The starting design was an 89-residue helical minibinder against the RNA-binding protein Hfq from Verminephrobacter eiseniae. Its first helix lay across the target's N-terminal helix and a nearby strand, with support from the following loop and helices 2 and 4. All structures and binding outcomes here were computed, not measured.

Target sequence: MSNKGQLLQEPFLNTLRREHVPVSIYLVNGIKLQGQIESFDQYVVLLRNTVTQMVFKHAISTIVPGRAVHFSTAEPADANSNNG

Starting binder sequence: SNYNFDDVQAILAALIIGLDVIEDLPLSEEEARRYVKAVIKIVEEIARRSPELYRLFLRYRERFKEAGVEGFVDIAAEMVGDLMALFNQ

Here is the predicted structure of the unmutated complex.
Amino acid sequence: MSNKGQLLQEPFLNTLRREHVPVSIYLVNGIKLQGQIESFDQYVVLLRNTVTQMVFKHAISTIVPGRAVHFSTAEPADANSNNG
Amino acid sequence: SNYNFDDVQAILAALIIGLDVIEDLPLSEEEARRYVKAVIKIVEEIARRSPELYRLFLRYRERFKEAGVEGFVDIAAEMVGDLMALFNQ
């Protein structure tokens, strides 16, 4: 079961979270949210600004970093060390 | 340069998140259709910022329109592959 979105999404979001990159999250209804990625899982992204908001991934059209980032695309080929 | 790195990342993010949403989340067909349409709309808007990205998007535009939700995952994955090829140049 190969999910290319999942394999690329996790390094991207984790880089934004780890480096505290300011981001704009664009919602499918045109609303723009701003803050930093606090955490994320399969279904949601937690966005922090004055409060922490839970944003469902299906409400997100894109996430734009406030500065250029380089996320690792190192192949995680079967490097399944911490996933049950 | 023919494209802005930030624009490539924004398009990749939209497609990658969209792939994950459509593959993993239990959306109704109507919800998925609206979501896919919104993703493709933002991808086109960003792609218009540079000629090379827009030319790449145009190779997919009609396919996205005709395939709907059912074809989105395969088409988006192909476009992600092309974007990653640009990124590695």
């Amino acid at each position: 079961m190969s999910n290319k979105g999942q394999l690329l999404q996790e390094p991207f979001l984790n880089t934004l979270r780890r480096e505290h990159v300011p981001v704009s999250i664009y919602l499918v209804n045109g609303i723009k949210l701003q803050g930093q990625i606090e955490s994320f899982d399969q279904y949601v992204v937690l966005l922090r600004n004055t409060v922490t908001q839970m944003v469902f991934k299906h409400a997100i059209s894109t996430i734009v970093p406030g500065r250029a980032v380089h996320f690792s695309t190192a192949e995680p080929a079967d490097a399944n060390s911490n996933n049950g | 340069s023919n494209y802005n790195f930030d624009d490539v990342q924004a398009i990749l993010a939209a497609l990658i998140i969209g792939l994950d949403v459509i593959e993993d989340l239990p959306l109704s067909e109507e919800e998925a259709r609206r979501y896919v349409k919104a993703v493709i709309k933002i991808v086109e808007e960003i792609a218009r910022r540079s000629p090379e990205l827009y030319r790449l998007f145009l190779r997919y535009r009609e396919r996205f329109k005709e395939a709907g939700v059912e074809g989105f995952v395969d088409i988006a994955a192909e476009m992600v592959g092309d974007l990653m090829a640009l990124f590695n140049q």

Along binder helix 1, Ala13, Ile16 and Ile17 covered target Phe12, Leu8, Ile60 and Ile63. On either side, binder Gln9 hydrogen-bonded to the backbone of target Val69, and binder Asp20 formed a salt bridge with target Lys57. Every mutation was in the binder, and each mutant was built on and compared with the best design so far.

Tyrosine in place of Ala38 underperformed in silico. This helix 2 alanine had rested against target Val28, and the mutant could not be placed reliably. There may have been too little room for a ring.

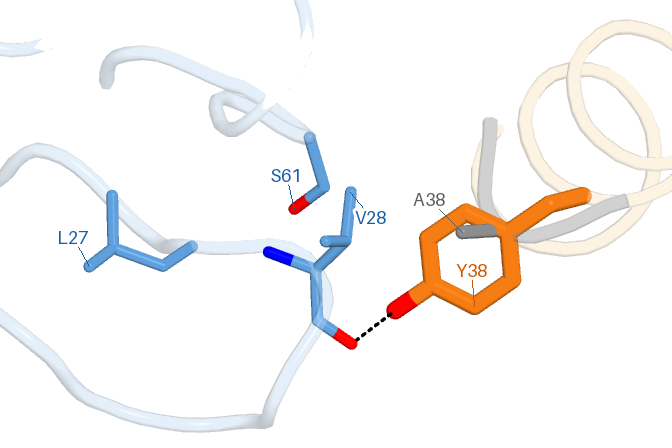
Tyrosine in place of Ala38 near target Val28 and Ser61, with the old side chain gray, the new one orange and target residues blue. Each close-up shows one of several predicted models, with close polar atoms joined by dashes; the description keeps to bonds found in a majority of the models.

With phenylalanine in place of Leu19, the modelled interface deteriorated. The helix 1 leucine had only grazed target Gly5. A rigid ring might fit poorly there, but the mutant's position was too uncertain to tell.

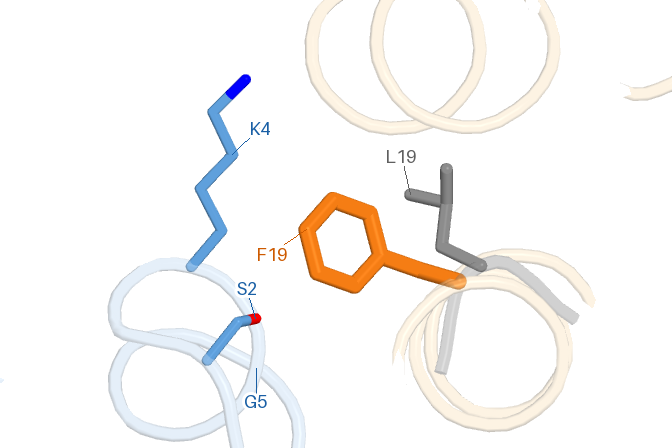
Phenylalanine in place of Leu19, near target Ser2, Lys4 and Gly5.

Arginine in place of Ile42 was predicted to bind more tightly and was kept. From helix 2, isoleucine had reached only target Ser61. Arginine hydrogen-bonded to that serine and also lay against target Tyr26 and Thr62, so its length and polar tip probably suited these hydroxyl-bearing strand residues. Binder Asp24 also gained a hydrogen bond to target Ser2.

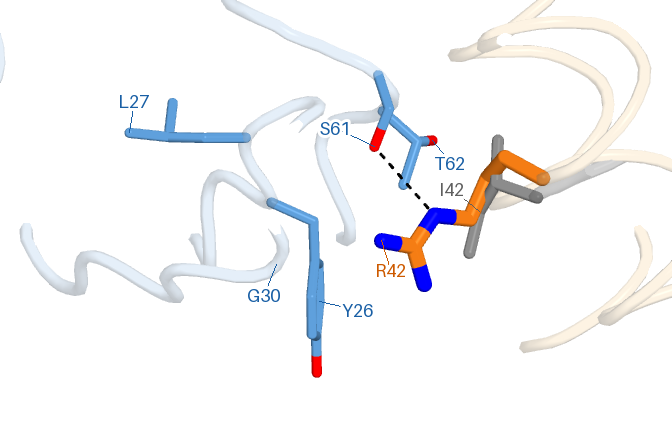
Arginine in place of Ile42, with target Tyr26, Ser61 and Thr62.

Lysine in place of Asp20 weakened predicted binding. It found a hydrogen bond to target Gln6 but gave up the salt bridge to target Lys57, while binder Glu23 and Asp24 lost touch with target Ser2. Trading a charge pair for neighboring positive charges was the likely cost.

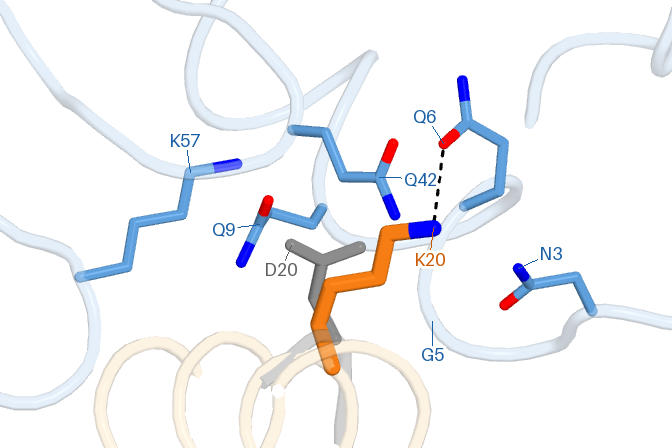
Lysine in place of Asp20, with target Gln6, Gln9 and Lys57.

Valine in place of Ile16 made little computed difference and was set aside. The shorter side chain still met target Leu8 and Gln9. Elsewhere, new contacts with target His70 and Phe71 came alongside a lost hydrogen bond to target Ser2.

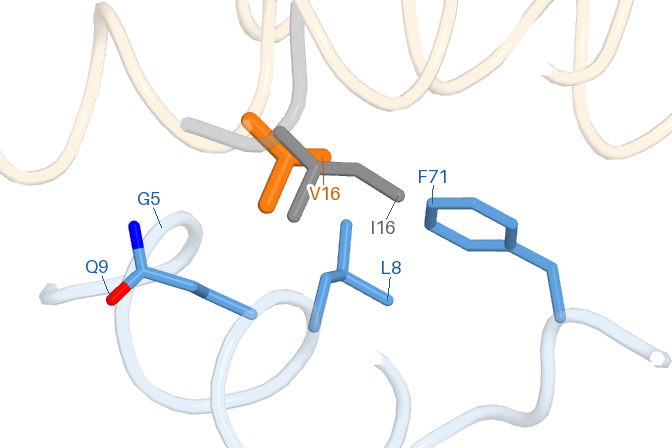
Valine in place of Ile16, near target Leu8 and Gln9.

Lysine in place of Phe5, together with aspartate in place of Leu25, improved the modelled interface greatly, and both were carried forward. In the binder's loop, leucine had leaned on target Tyr43 and His58, whereas aspartate hydrogen-bonded to that histidine. Binder position 5 went from no consistent contact to brushing target Ala68.

Binder Gln9 also reached target Phe12, and binder Phe87 reached target Ala68 and His70, although binder Asp24 and Tyr35 lost hydrogen bonds. The new bond or the removal of an apparently exposed phenylalanine could have helped, but neither mutation was tested alone.

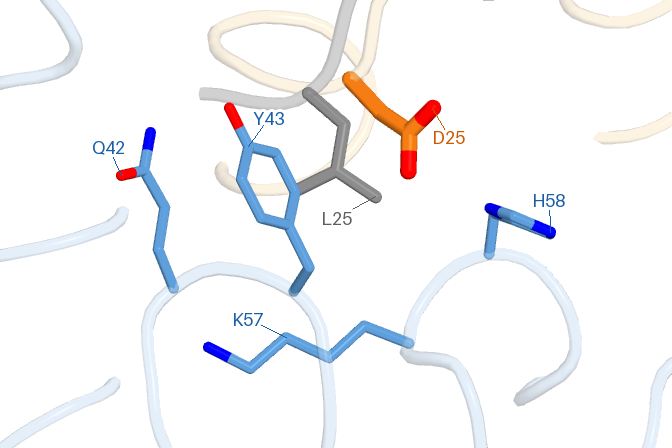
Aspartate in place of Leu25, with target Tyr43 and His58.

On this background, valine in place of Ile16 underperformed in silico. It retained target Leu8 and Gln9 and added Phe71, but binder Gln9 lost packing against target Ala68 and Val69, and binder Ile17 lost target Ile60. The effect of shortening this side chain apparently depended on how its neighbors settled.

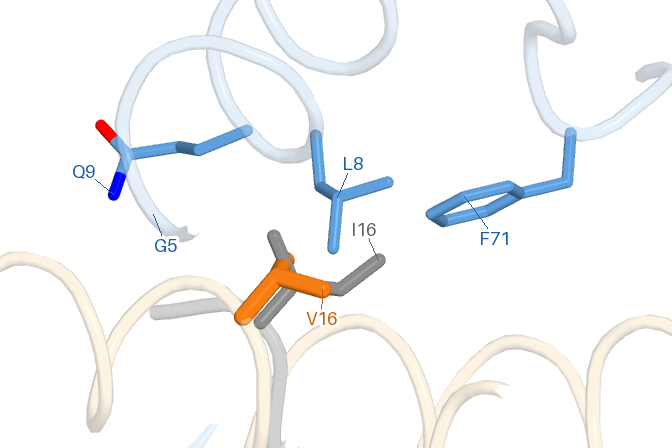
Valine in place of Ile16, with target Leu8, Gln9 and Phe71.

Glutamine in place of Asp25 left predicted binding about level, so aspartate stayed. Glutamine exchanged the hydrogen bond to target His58 for one to the backbone of target Gln42, and rested against target Tyr43. Binder Tyr35 regained its bond to the backbone of target Ile60. The gains and losses seemed to cancel.

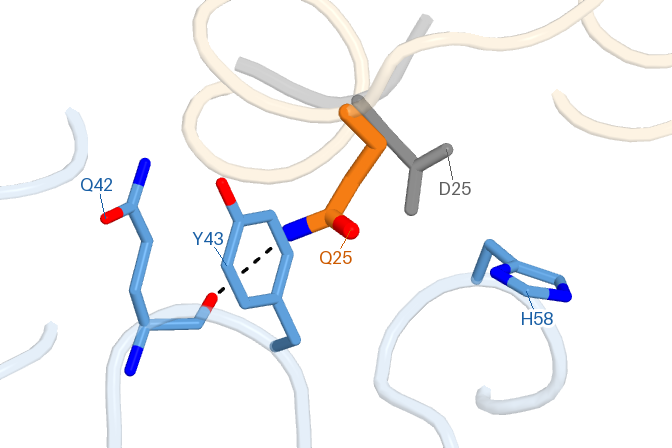
Glutamine in place of Asp25, near target Gln42, Tyr43 and His58.

A mutant with leucine in place of Ile11, asparagine in place of Asp24 and histidine in place of Asp25 roughly tied the best design so far in silico and was not kept. Binder position 11 had no lasting target contact either way. Asparagine hydrogen-bonded to target Asn3, where aspartate had skimmed target Gln42 and Tyr43. Histidine left target His58 for Tyr43, Lys57 and a bond to the Gln42 backbone, a rearrangement with no evident net benefit.

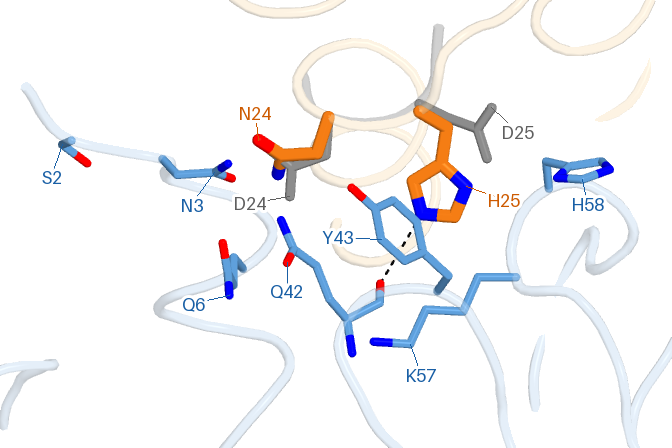
Asparagine in place of Asp24 and histidine in place of Asp25, with target Asn3, Gln42, Tyr43 and Lys57.

With aspartate in place of Gln9, the modelled interface deteriorated sharply. The binder's glutamine had nestled among target Phe12, Pro65, Ala68 and Val69 while bonding to the Val69 backbone. Aspartate made only glancing contacts, and binder Phe87 came away from target Ala68 and His70. Binder Lys5 took over the backbone bond without rescuing the design. Aspartate was probably too short, and its charge costly in this largely nonpolar niche.

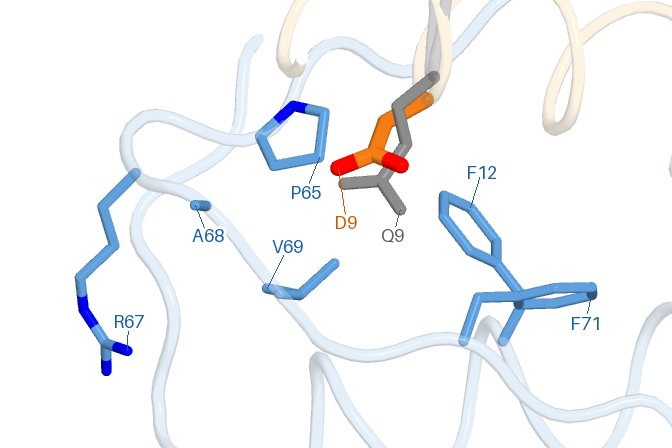
Aspartate in place of Gln9, among target Phe12, Pro65, Ala68 and Val69.

Isoleucine in place of Asp6 outperformed the best design so far in silico and was retained. Near the start of helix 1, a hydrogen bond to the backbone of target Ala68 gave way to packing against target Arg67 and Ala68, and binder Ala10 gained contact with target Val64. Covering this loop may have been worth more than a hydrogen bond that water could also supply.

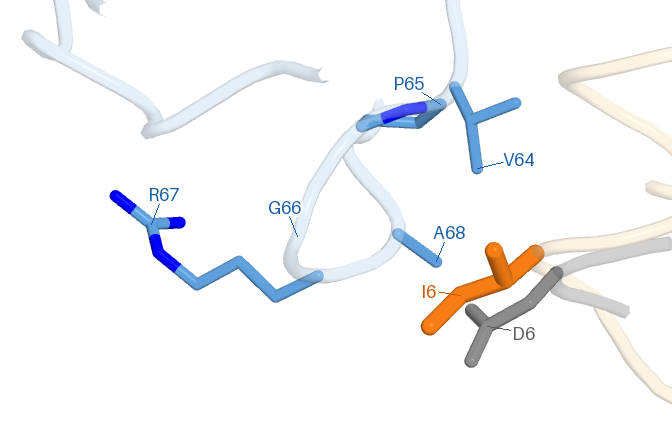
Isoleucine in place of Asp6, with target Val64, Arg67 and Ala68.

Predicted binding held steady with serine in place of Ala10, and alanine stayed. Both residues touched target Val64 and bonded to target Thr62 through their own backbone, so the hydroxyl appeared to add nothing.

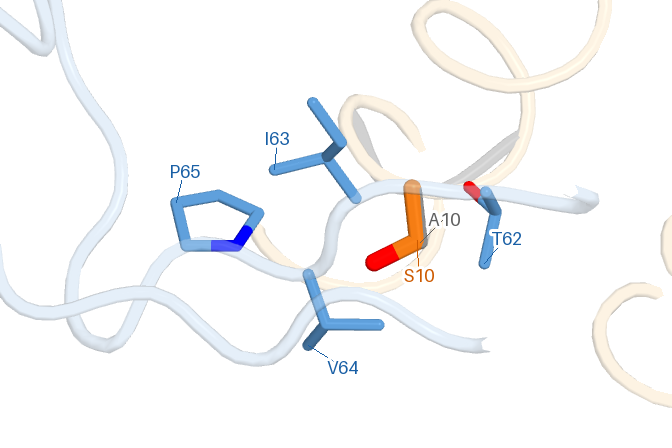
Serine in place of Ala10, beside target Thr62 and Val64.

Combining serine in place of Ala10, isoleucine in place of Leu12 and glutamate in place of Phe87 left the modelled interface about as good as before, and none was adopted. Serine kept the backbone bond to target Thr62 but lost Val64, while isoleucine firmed up a faint contact with target Phe71. On helix 4, glutamate gave up phenylalanine's contact with target Ala68 and only brushed Val69 and Phe71. These shifts may have offset one another.

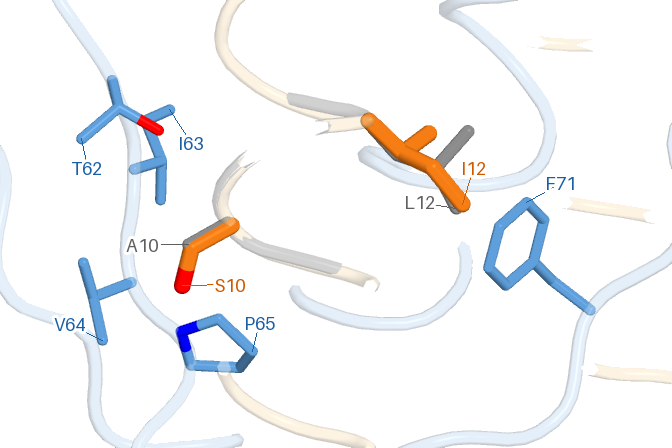
Serine in place of Ala10 and isoleucine in place of Leu12, with target Thr62, Val64 and Phe71.

A mutant carrying isoleucine in place of Leu12, methionine in place of Leu19 and asparagine in place of Asp24 was predicted to bind more tightly, and all three were kept. Methionine lay along target Lys4 and Gly5, where leucine had hardly reached the target. Asparagine swapped contact with target Gln42 for a hydrogen bond to target Asn3, which binder Glu23 now touched too. Binder position 12 lost its faint contact with target Phe71. A closer fit to the target's N-terminus is a plausible explanation, though no single mutation can take the credit.

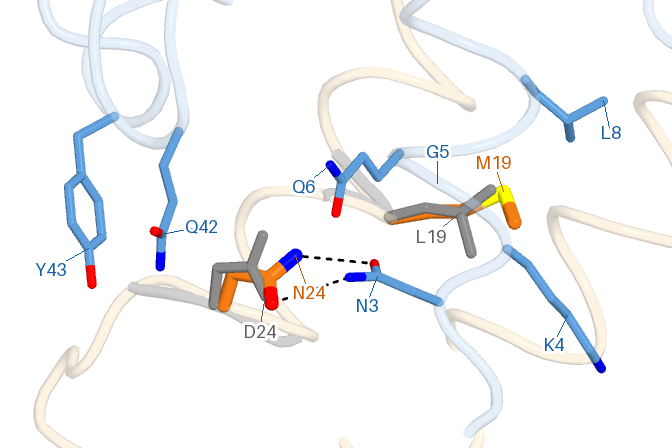
Asparagine in place of Asp24 and methionine in place of Leu19, with target Asn3, Lys4 and Gly5.

Asparagine in place of Ile16 was predicted to bind more weakly. It still met target Leu8 and Gln9 but lost Phe12, and binder Ile17 and Met19 lost target Gln9 and Lys4, respectively. A polar amide was presumably a poor match for this greasy face of the target helix.

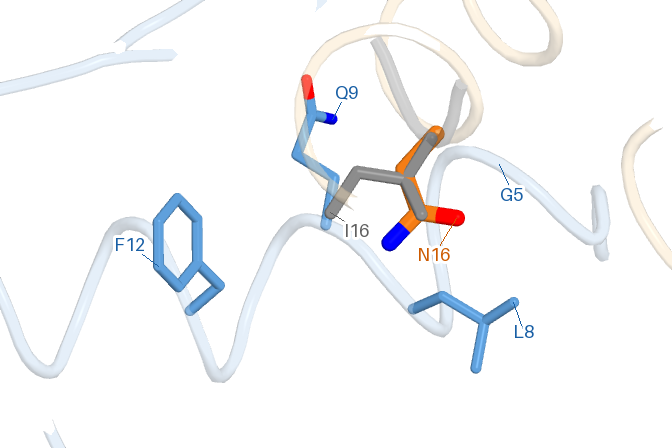
Asparagine in place of Ile16, with target Leu8, Gln9 and Phe12.

Alanine in place of Asp25 performed about the same in silico and was not taken up. It lost the hydrogen bond to target His58 and most contact with that residue and target Tyr43, while binder Tyr35 recovered its bond to the backbone of target Ile60. The aspartate's hydrogen bond therefore looked dispensable, which argues against crediting it alone for the earlier large gain.

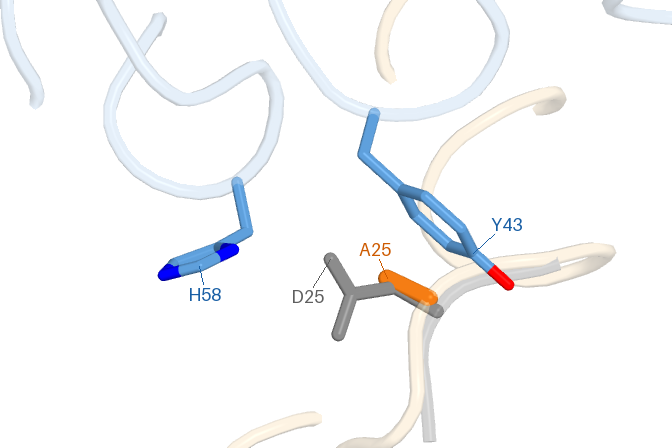
Alanine in place of Asp25, near target Tyr43 and His58.

With leucine in place of Ile17, predicted binding was essentially unchanged, and isoleucine stayed. Leucine held on to target Gln9 and Ile63 and traded target Ile60 for Thr62, suggesting that either shape could fill this spot.

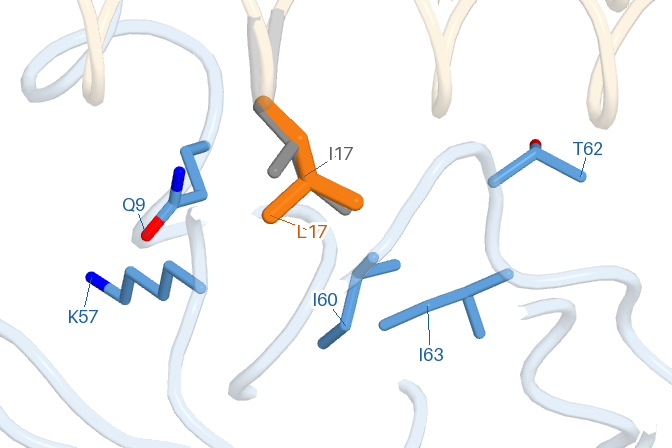
Leucine in place of Ile17, among target Gln9, Ile60, Thr62 and Ile63.

The best design overall carried Lys5, Ile6, Ile12, Met19, Asn24, Asp25 and Arg42, and it far outperformed the starting design in silico, with a confidently predicted interface.

Final binder sequence: SNYNKIDVQAIIAALIIGMDVIENDPLSEEEARRYVKAVIKRVEEIARRSPELYRLFLRYRERFKEAGVEGFVDIAAEMVGDLMALFNQ

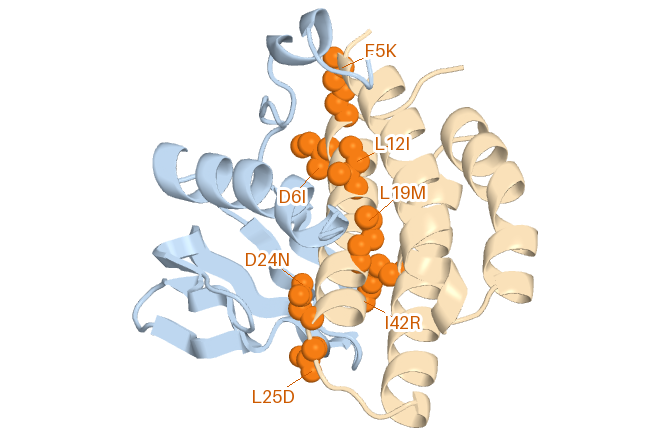
The whole final complex, with the target pale blue, the binder pale orange and side chains that differ from the start as orange spheres.

For this target, the predictions favored a helix with a nonpolar center and polar anchors on either side. Binder Ile16 and an isoleucine or leucine at 17 covered the patch around target Leu8, Phe12 and Ile63, beside small residues at binder positions 10, 13 and 14. The anchors were binder Gln9, reaching the backbone of target Val69, and binder Asp20, paired with target Lys57.

Around that core, the models preferred isoleucine at binder position 6 against the target loop, and arginine at 42 across target Tyr26, Ser61 and Thr62. Binder Met19 and Asn24, facing the target's N-terminus, were favored as part of a group. So were Lys5 and Asp25, although position 25 also accepted glutamine or alanine. The predictions argued against tyrosine at binder position 38, phenylalanine at 19, lysine at 20, a smaller or polar residue at 16 and, above all, aspartate at 9.